User: What surface does this 65-residue minibinder cover on its target, the TRM10-type domain of tRNA (guanine(9)-N1)-methyltransferase from Eremothecium gossypii?

Target: TPRVNVNQKDSGIKVIIDCAFDELMNEKEIVSLSTQITRAYSANKRENHFADVKVTSFNKRLKERFDCGLKGANYDAWKHFEFTDESALPTTNAVYLTADTDETLETLEPGTTYIVGGIVDKNRHKALCYNKAKELGIPTRRLPIGEYIKLCGRKVLTTTHVIQIMLRYFDNHDWKEAFESVLPARKLAE

Starting binder: DAIEELREFLGDMAEIMLEAGELNLESFEKIFNDNIPDFNGDGVSEEEMEEVFRETFNKYKAIRQ

The two are predicted to dock like this:
Amino acid sequence: TPRVNVNQKDSGIKVIIDCAFDELMNEKEIVSLSTQITRAYSANKRENHFADVKVTSFNKRLKERFDCGLKGANYDAWKHFEFTDESALPTTNAVYLTADTDETLETLEPGTTYIVGGIVDKNRHKALCYNKAKELGIPTRRLPIGEYIKLCGRKVLTTTHVIQIMLRYFDNHDWKEAFESVLPARKLAE
Amino acid sequence: DAIEELREFLGDMAEIMLEAGELNLESFEKIFNDNIPDFNGDGVSEEEMEEVFRETFNKYKAIRQ
């Protein structure tokens, strides 16, 4: 079955993967992040809806990984998926997604930019993205996972899963179905 | 479940590399080897991983050829 969906609709949202945390990760975590970003692109071309995705602060070891170890993926040609070394984040019409806030995200709104922290750290840096968003004056929200399902094990979602859940939401505007259809069965079992 | 996650991962990577015209055994092995520790930690044996690797490579290479 083709893994490219030629009938995709534009979700109308923008997603920024904020990769300004390179120095907080070891080599294995950089490789893992690069894989998560690559798989987010795969989701963005396969789902029924796509977002306009931008990877910011794309420099240092993450860029080296894409230029050398993942050269075969040809990221410069990825549609609806941009890379920039610029670190600036929007402060208007933007929401920084983080689990470290008590304010939940009720809907995804076309015209809004959703920022996801590009870091793999096994939760060693508590409230990192929340604190960055507060310092920059960017509103924070969390995905409403606990309102609809109970996660087993570690409650940290991968960058891939976050983006795929957001895209899946547009199929019927149903968070429960988005979470259940994207997360692996071992995360959903009691 | 971990085997299915591996199959999905390798399928994603193979498709992207095929799209770019860069899918060959050497390049696909490098991607596979860089990510072995993550899946071995989830309980997938090296033998199972090798089997899924070869199945996936052959599947996507056949599409081109």
């Amino acid at each position: 079955t083709p893994r490219v969906n030629v009938n995709q609709k534009d979700s109308g949202i923008k997603v920024i993967i904020d990769c300004a945390f390179d120095e907080l990760m070891n080599e294995k975590e950089i490789v893992s992040l690069s894989t998560q970003i690559t798989r987010a692109y795969s989701a963005n071309k396969r789902e029924n809806h796509f977002a306009d995705v931008k990877v910011t602060s794309f420099n240092k070891r993450l860029k080296e990984r894409f230029d050398c170890g993942l050269k075969g993926a040809n990221y410069d040609a990825w549609k609806h998926f941009e890379f920039t070394d610029e670190s600036a984040l929007p402060t208007t019409n933007a929401v920084y997604l983080t689990a470290d806030t008590d304010e939940t995200l009720e809907t995804l709104e076309p015209g809004t930019t959703y920022i996801v922290g590009g870091i793999v750290d096994k939760n060693r840096h508590k409230a990192l993205c929340y604190n960055k968003a507060k310092e920059l004056g960017i509103p924070t929200r969390r995905l409403p996972i606990g309102e609809y399902i109970k996660l087993c094990g570690r409650k940290v979602l991968t960058t891939t899963h976050v983006i795929q859940i957001m895209l899946r939401y547009f199929d019927n505007h149903d968070w429960k179905e988005a979470f259940e259809s994207v997360l692996p069965a071992r995360k959903l079992a009691e | 479940d971990a085997i299915e996650e591996l199959r999905e991962f390798l399928g994603d990577m193979a498709e992207i590399m095929l799209e770019a015209g860069e899918l060959n055994l050497e390049s696909f092995e490098k991607i596979f080897n860089d990510n072995i520790p993550d899946f071995n930690g989830d309980g997938v044996s090296e033998e199972e991983m090798e089997e899924v690797f070869r199945e996936t490579f052959n599947k996507y290479k056949a599409i081109r050829q």

Model: A mostly helical, positively charged face. Binder helix 1 runs past target R39, K45 and R46, helix 2 lies by target T35, R65 and L70, and helix 3 reaches target R3. The structures are computed rather than measured, so every effect on binding is a prediction. Each mutant is compared with the template, the best binder so far.

User: In helix 2, binder N35 hydrogen-bonds to target T35, and P37 grazes target K28. Tell me plainly whether N35Y with P37V helps or harms.

Model: It helps predicted binding, and the mutant becomes the template. Neither new side chain holds a steady contact. Binder I16 gains target S42 while binder E8 loses its salt bridge, so the contacts leave the gain unexplained.

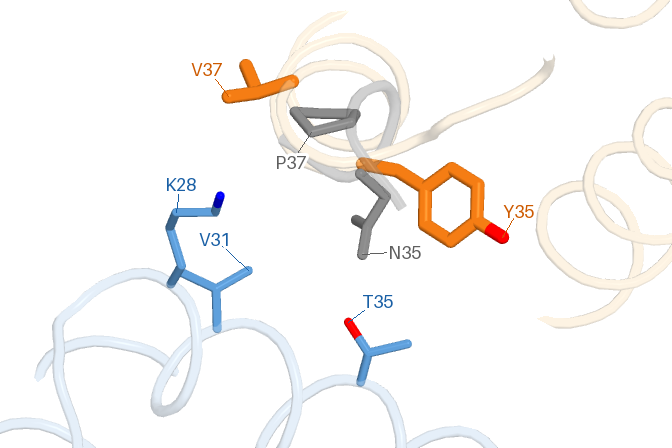
N35Y and P37V near target K28, V31 and T35, with old side chains gray, new ones orange and target residues blue. Only one of the repeated predictions is pictured each time, with dashes for its possible hydrogen bonds; the text goes by what most predictions agree on, which may be fewer bonds.

User: Binder D38, in helix 2, only brushes target K28. Would dropping D38Y from the panel mean missing a better binder?

Model: Yes, keep it as the template; it is predicted to bind better. The tyrosine lies against target E27 and V31 and hydrogen-bonds to the glutamate. Its ring probably covers surface that the short, charged aspartate cannot.

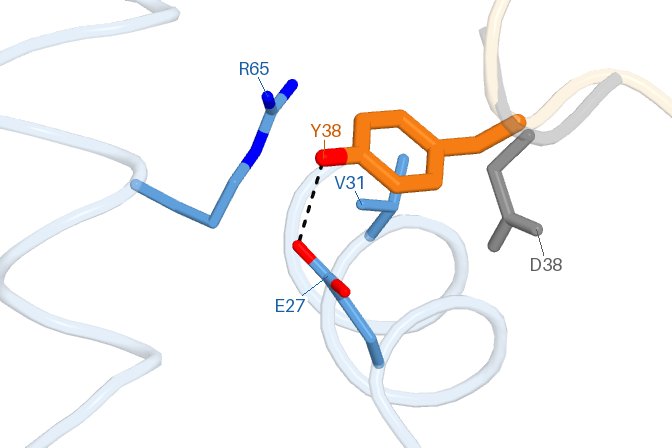
D38Y near target E27, V31 and R65, with the old binder laid onto the new pose.

User: Binder I31, also in helix 2, rests on target L70 in this template. Weaker or stronger with I31V?

Model: Neither, by prediction, so the template stays. Valine only skims target G69, while binder F9 picks up target T38. The extra carbon of isoleucine seems to matter little.

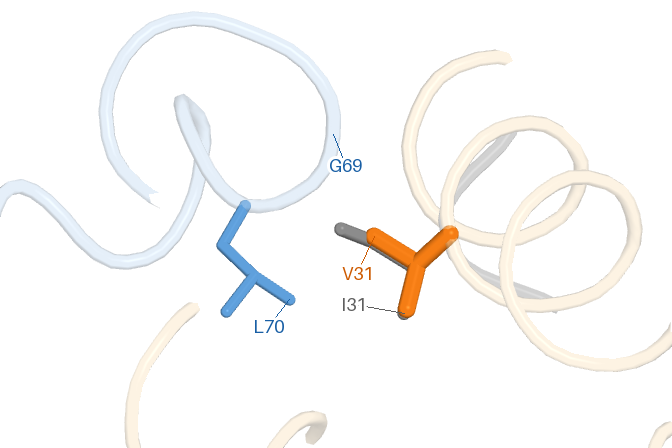
I31V beside target G69 and L70.

User: Binder loop residue E22 touches target G72, Y38 covers target E27 and V31, and R54 in helix 3 has no steady partner. Do E22K, Y38D and R54D together favour binding or disfavour it?

Model: They disfavour it in the model and are left behind. Binder K22 still touches target G72, and D38 forms a salt bridge with target K28. Losing the ring is the likely cost, since this reverses D38Y, though the other substitutions may contribute.

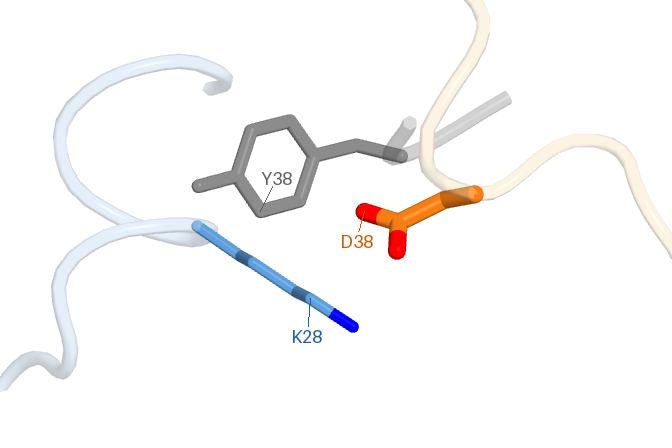
Y38D beside target K28, with the old binder laid onto the new pose.

User: Back to binder I31, against target L70. I only have budget for improvements. Does I31Y qualify?

Model: It doesn't; predicted binding falls sharply, and isoleucine stays. Tyrosine still meets target L70, but binder Y38 stops packing against target E27. Since valine is tolerated, the site may lack room for a large ring with a polar tip.

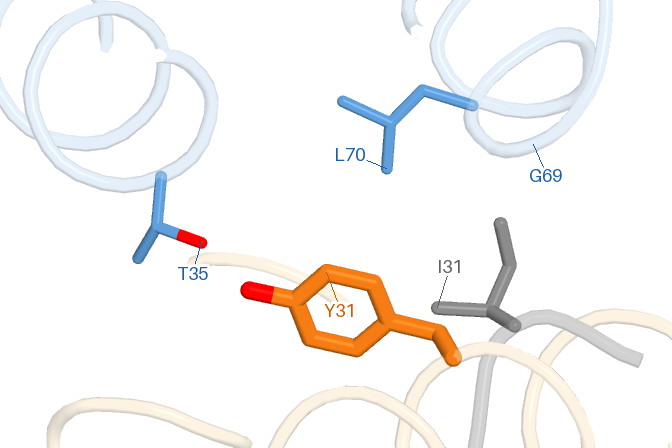
I31Y among target T35, G69 and L70.

User: Binder Y35 now leans on target T35 and N40 grazes target K28, while binder I3 and D42 lack steady contacts. With I3E in helix 1 and Y35T, N40L and D42E in helix 2, would binding suffer?

Model: No, it is expected to hold steady, so the template is unchanged. Binder T35 hydrogen-bonds to target R65 and E42 pairs with target K122; the other two find no partner. The polar contacts may offset the lost ring.

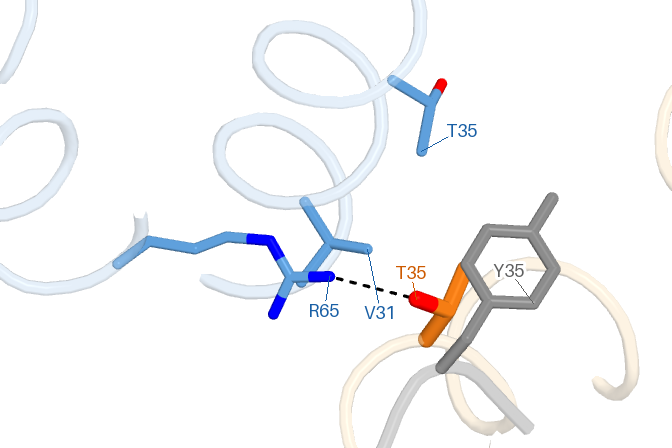
Y35T near target V31, T35 and R65.

User: Binder M13, in helix 1, touches target L70 and A73, and D34, in helix 2, forms a salt bridge with target R65. Does M13Y with D34T help or harm?

Model: Neither, really, in the prediction, and neither is kept. Binder Y13 spreads over target T35, T38 and L70, and T34 hydrogen-bonds to target R65. Binder I31 loses target L70, so gains and losses may cancel.

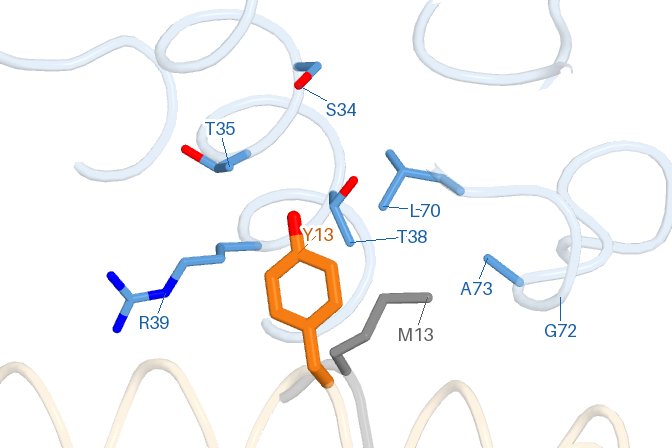
M13Y with target T35, T38, L70 and A73.

User: I'm tempted to skip D34S, at that same salt bridge to target R65. Would I miss a better binder?

Model: Yes; modelled binding improves, making this the template. Serine hydrogen-bonds to target R65 through both backbone and side chain, and to the backbone of target G69. Its small hydroxyl side chain probably lets helix 2 settle closely.

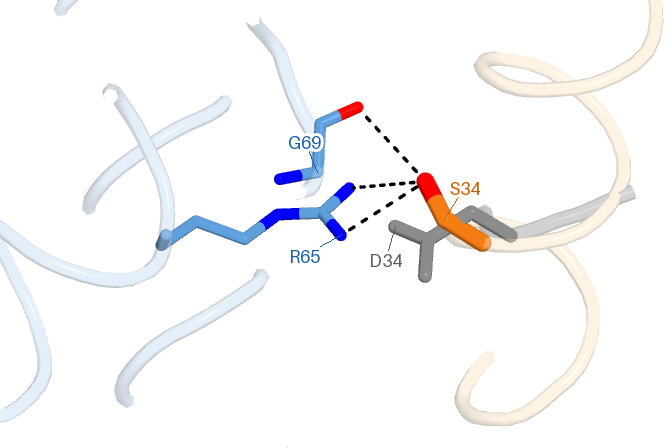
D34S beside target R65 and G69.

User: Binder E19, in helix 1, pairs with target K45. Binder N24 in the loop and R64 in helix 3 have no stable contacts. Weaker or stronger with E19D, N24S and R64L?

Model: Stronger, as computed, and all three carry forward. Binder D19 forms salt bridges with both target R3 and K45. The shorter acid may sit better between them, although its effect is not isolated.

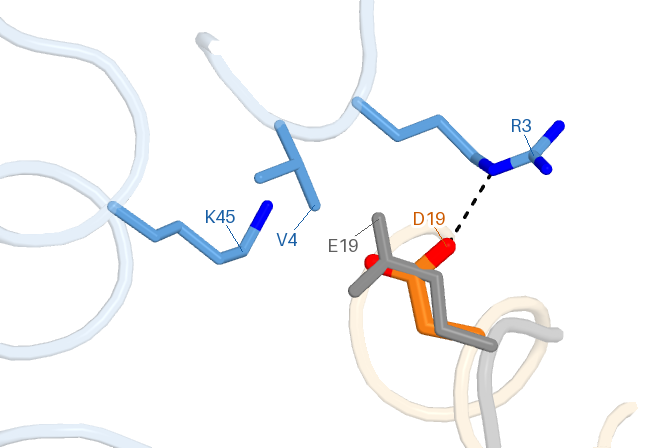
E19D near target R3, V4 and K45.

User: Binder E15, in helix 1, lies against target R3 and pairs with target K45 and R46. Does E15K favour binding or disfavour it?

Model: It disfavours predicted binding, so glutamate stays. Lysine still touches target R3, but loses both salt bridges and puts a positive charge near target R46. Attraction probably turns into repulsion.

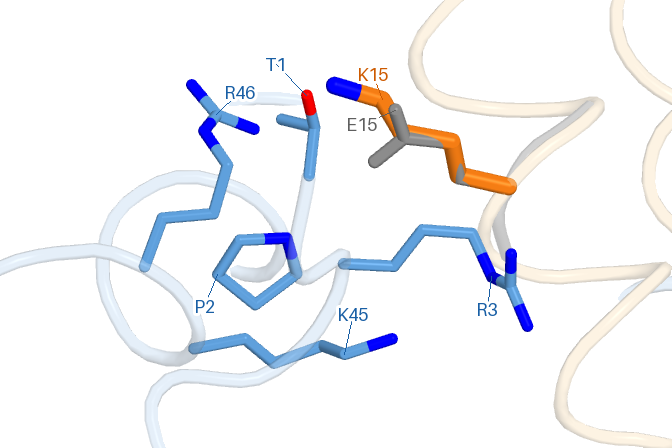
E15K with target R3, K45 and R46.

User: Binder D19 bridges target R3 and K45, its neighbour A20 brushes target N74, and Y35 covers target V31 and T35. Does D19W with A20Q and Y35V earn a place in my budget?

Model: It doesn't; computed binding is flat, and the template stands. Binder W19 contacts target P2, V4, K45 and K79, Q20 hydrogen-bonds to the backbone of target A73, and V35 retains only target V31. The added packing may just repay the lost salt bridges.

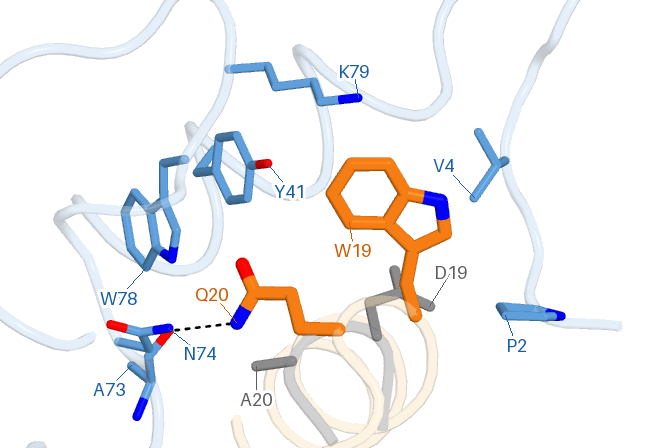
D19W and A20Q near target P2, V4, A73, N74 and K79.

User: Binder L18, in helix 1, rests on target R3, and binder D19 and Y35 have those same partners. If L18E, D19L and Y35W were made, would binding suffer?

Model: Yes, it is predicted to suffer, so none is kept. Binder E18 has no lasting contact, L19 touches target V4 and K45 without salt bridges, and W35 merely skims target V31, T35 and R65. Any of these losses could be responsible.

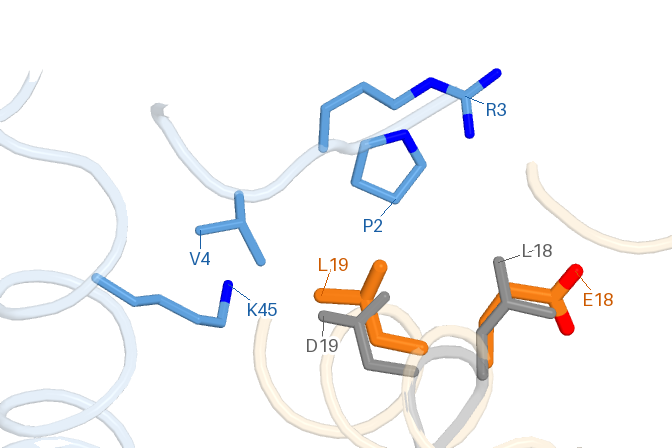
D19L and L18E near target P2, R3, V4 and K45.

User: Binder A20 grazes target N74, E22 touches target G72, and G41 in helix 2 has no steady partner. Plainly, do A20Q, E22K and G41S help or harm?

Model: They help in the model and enter the template. Binder Q20 hydrogen-bonds to the backbone of target A73 and N74, K22 lies against target N74, and S41 brushes target K28. Glutamine's reach is a plausible reason, but A20Q and E22K each also appear in a mutant that brings no gain.

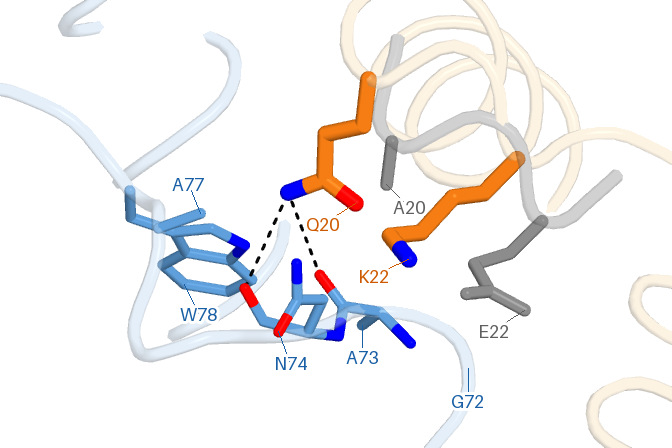
A20Q and E22K beside target G72, A73 and N74.

User: Binder D12, in helix 1, pairs with target R39 and R46 and hydrogen-bonds to target S42. Binder M13 now touches target T38 and A73, D42 pairs with target K28, and K59 in helix 3 has no stable contact. Would dropping the mutant with D12A, M13V, D42E and K59E cost me a better binder?

Model: Yes; predicted binding rises, and it becomes the template. Binder A12 rests on target R39, V13 skims target T38 and L70, E42 adds packing to the target K28 salt bridge, and E59 stays unengaged. Binder F9 gains target L70, and E15 hydrogen-bonds to target S42. Smaller side chains may let helix 1 reseat, outweighing the lost salt bridges, but no single substitution can take the credit.

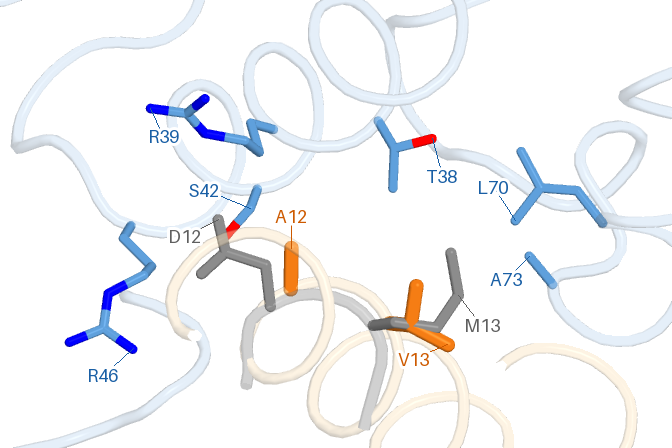
D12A and M13V near target T38, R39, S42, R46 and L70.

User: Binder Q20 holds the backbone of target A73 and N74, while Y38 now covers target K28, V31 and S32, hydrogen-bonding to the serine. Weaker or stronger with Q20Y and Y38W?

Model: Weaker, by prediction, so the template stays. Binder Y20 contacts target P2, A77 and W78 and hydrogen-bonds to target Y41 and the A77 backbone. Binder W38 keeps the same neighbours but bonds to the backbone of target K28 instead. Binder A12, D19 and E42 lose packing, suggesting that the added bulk disturbs the fit.

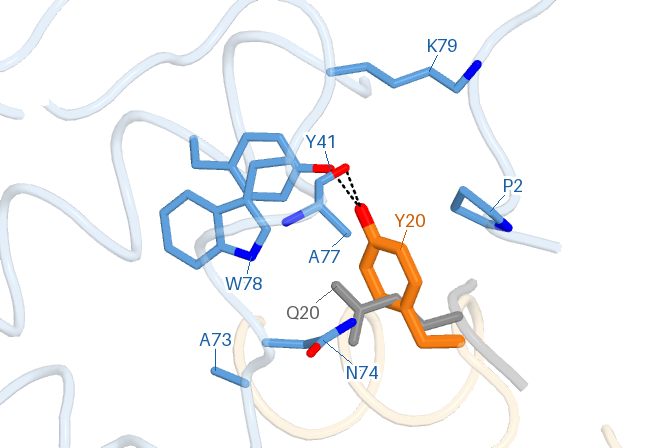
Q20Y among target P2, Y41, A77 and W78.

User: At the binder's ends, D1 pairs with target R186 and Q65 has no steady partner. Binder I31 touches target L70 and G72, and Y35 covers target V31, T35, R65 and L70 while hydrogen-bonding to target S34. Do D1S, I31V, Y35F and Q65N favour binding or disfavour it?

Model: Neither, it seems from the model, and none carries forward. Binder F35 keeps the ring's packing, V31 makes only glancing contacts, and neither end engages. The tyrosine hydroxyl and the terminal salt bridge look dispensable.

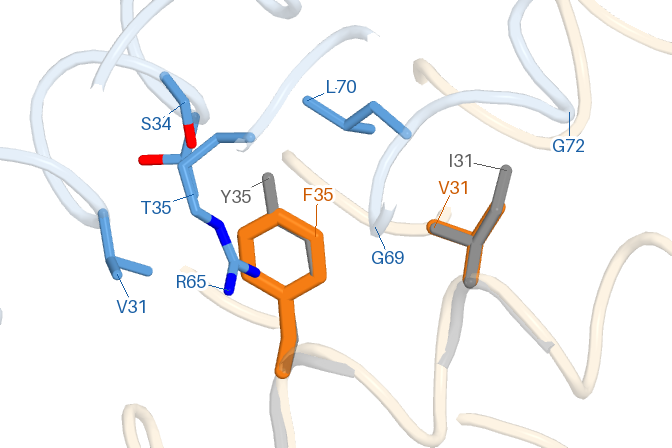
Y35F and I31V near target V31, S34, T35, R65 and L70.

User: Binder Y35 sits as before, E15 engages target R3, S42 and R46, and Y60 in helix 3 leans on target R3. Does E15Q with Y35N and Y60H qualify as an improvement?

Model: It doesn't; expected binding goes down. Binder Q15 touches target R3 and V4 without a salt bridge, N35 hydrogen-bonds to target R65, and H60 to target R3. Losing the charge and the ring's broad packing probably hurts, though their shares are unknown.

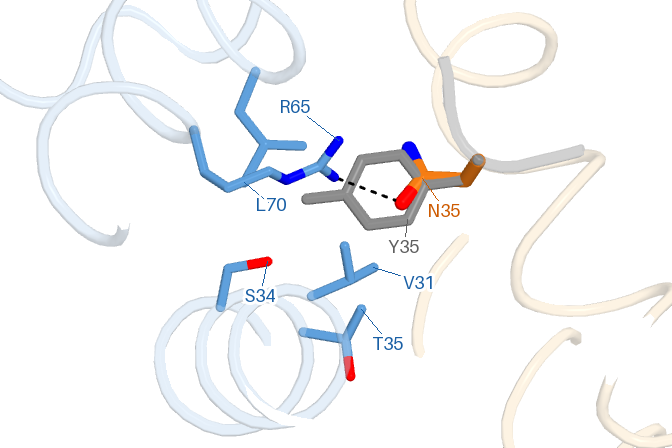
Y35N near target V31, S34, T35, R65 and L70.

User: Which design comes out best, and what does this target want?

Model: The template that adds D12A, M13V, D42E and K59E. It is predicted to bind far better than the starting binder, with a confidently modelled interface.

Final binder: DAIEELREFLGAVAEIMLDQGKLSLESFEKIFNSYIVYFNSEGVSEEEMEEVFRETFNEYKAILQ

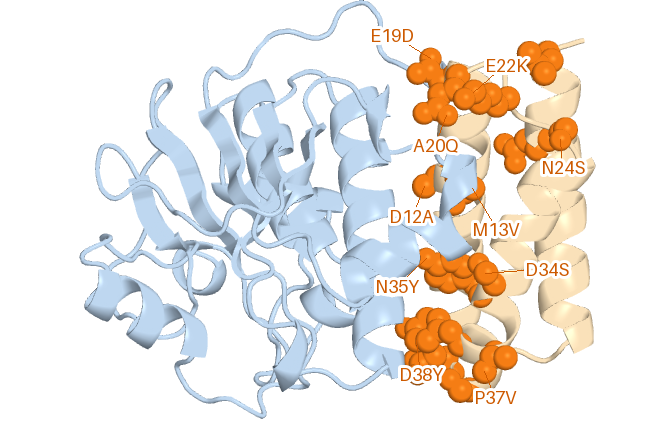
The final complex, with the target pale blue, the binder pale orange and side chains that differ from the start as orange spheres.

On binder helix 1, the predictions favour acids at 8, 15 and 19, facing target R39, R46 and K45 respectively, with the clearest evidence at 15. Hydrophobic binder F9 covers target T35, T38 and L70, and I16 meets target Y41 and W78. Small residues at binder 12 and 13 and a backbone-binding glutamine at 20 are favoured, though only as parts of combined substitutions.

On binder helix 2, they favour a compact aliphatic residue at 31 by target L70, serine at 34 for target R65 and G69, and tyrosine at 38 over target V31. Tyrosine or phenylalanine suits binder 35, although threonine and valine are tolerated in earlier combinations.

The predictions argue against tyrosine at binder 31 and a positive charge at 15. They also disfavour aspartate at 38 and, less certainly because other substitutions accompany them, tryptophan at 35 or 38 and tyrosine at 20.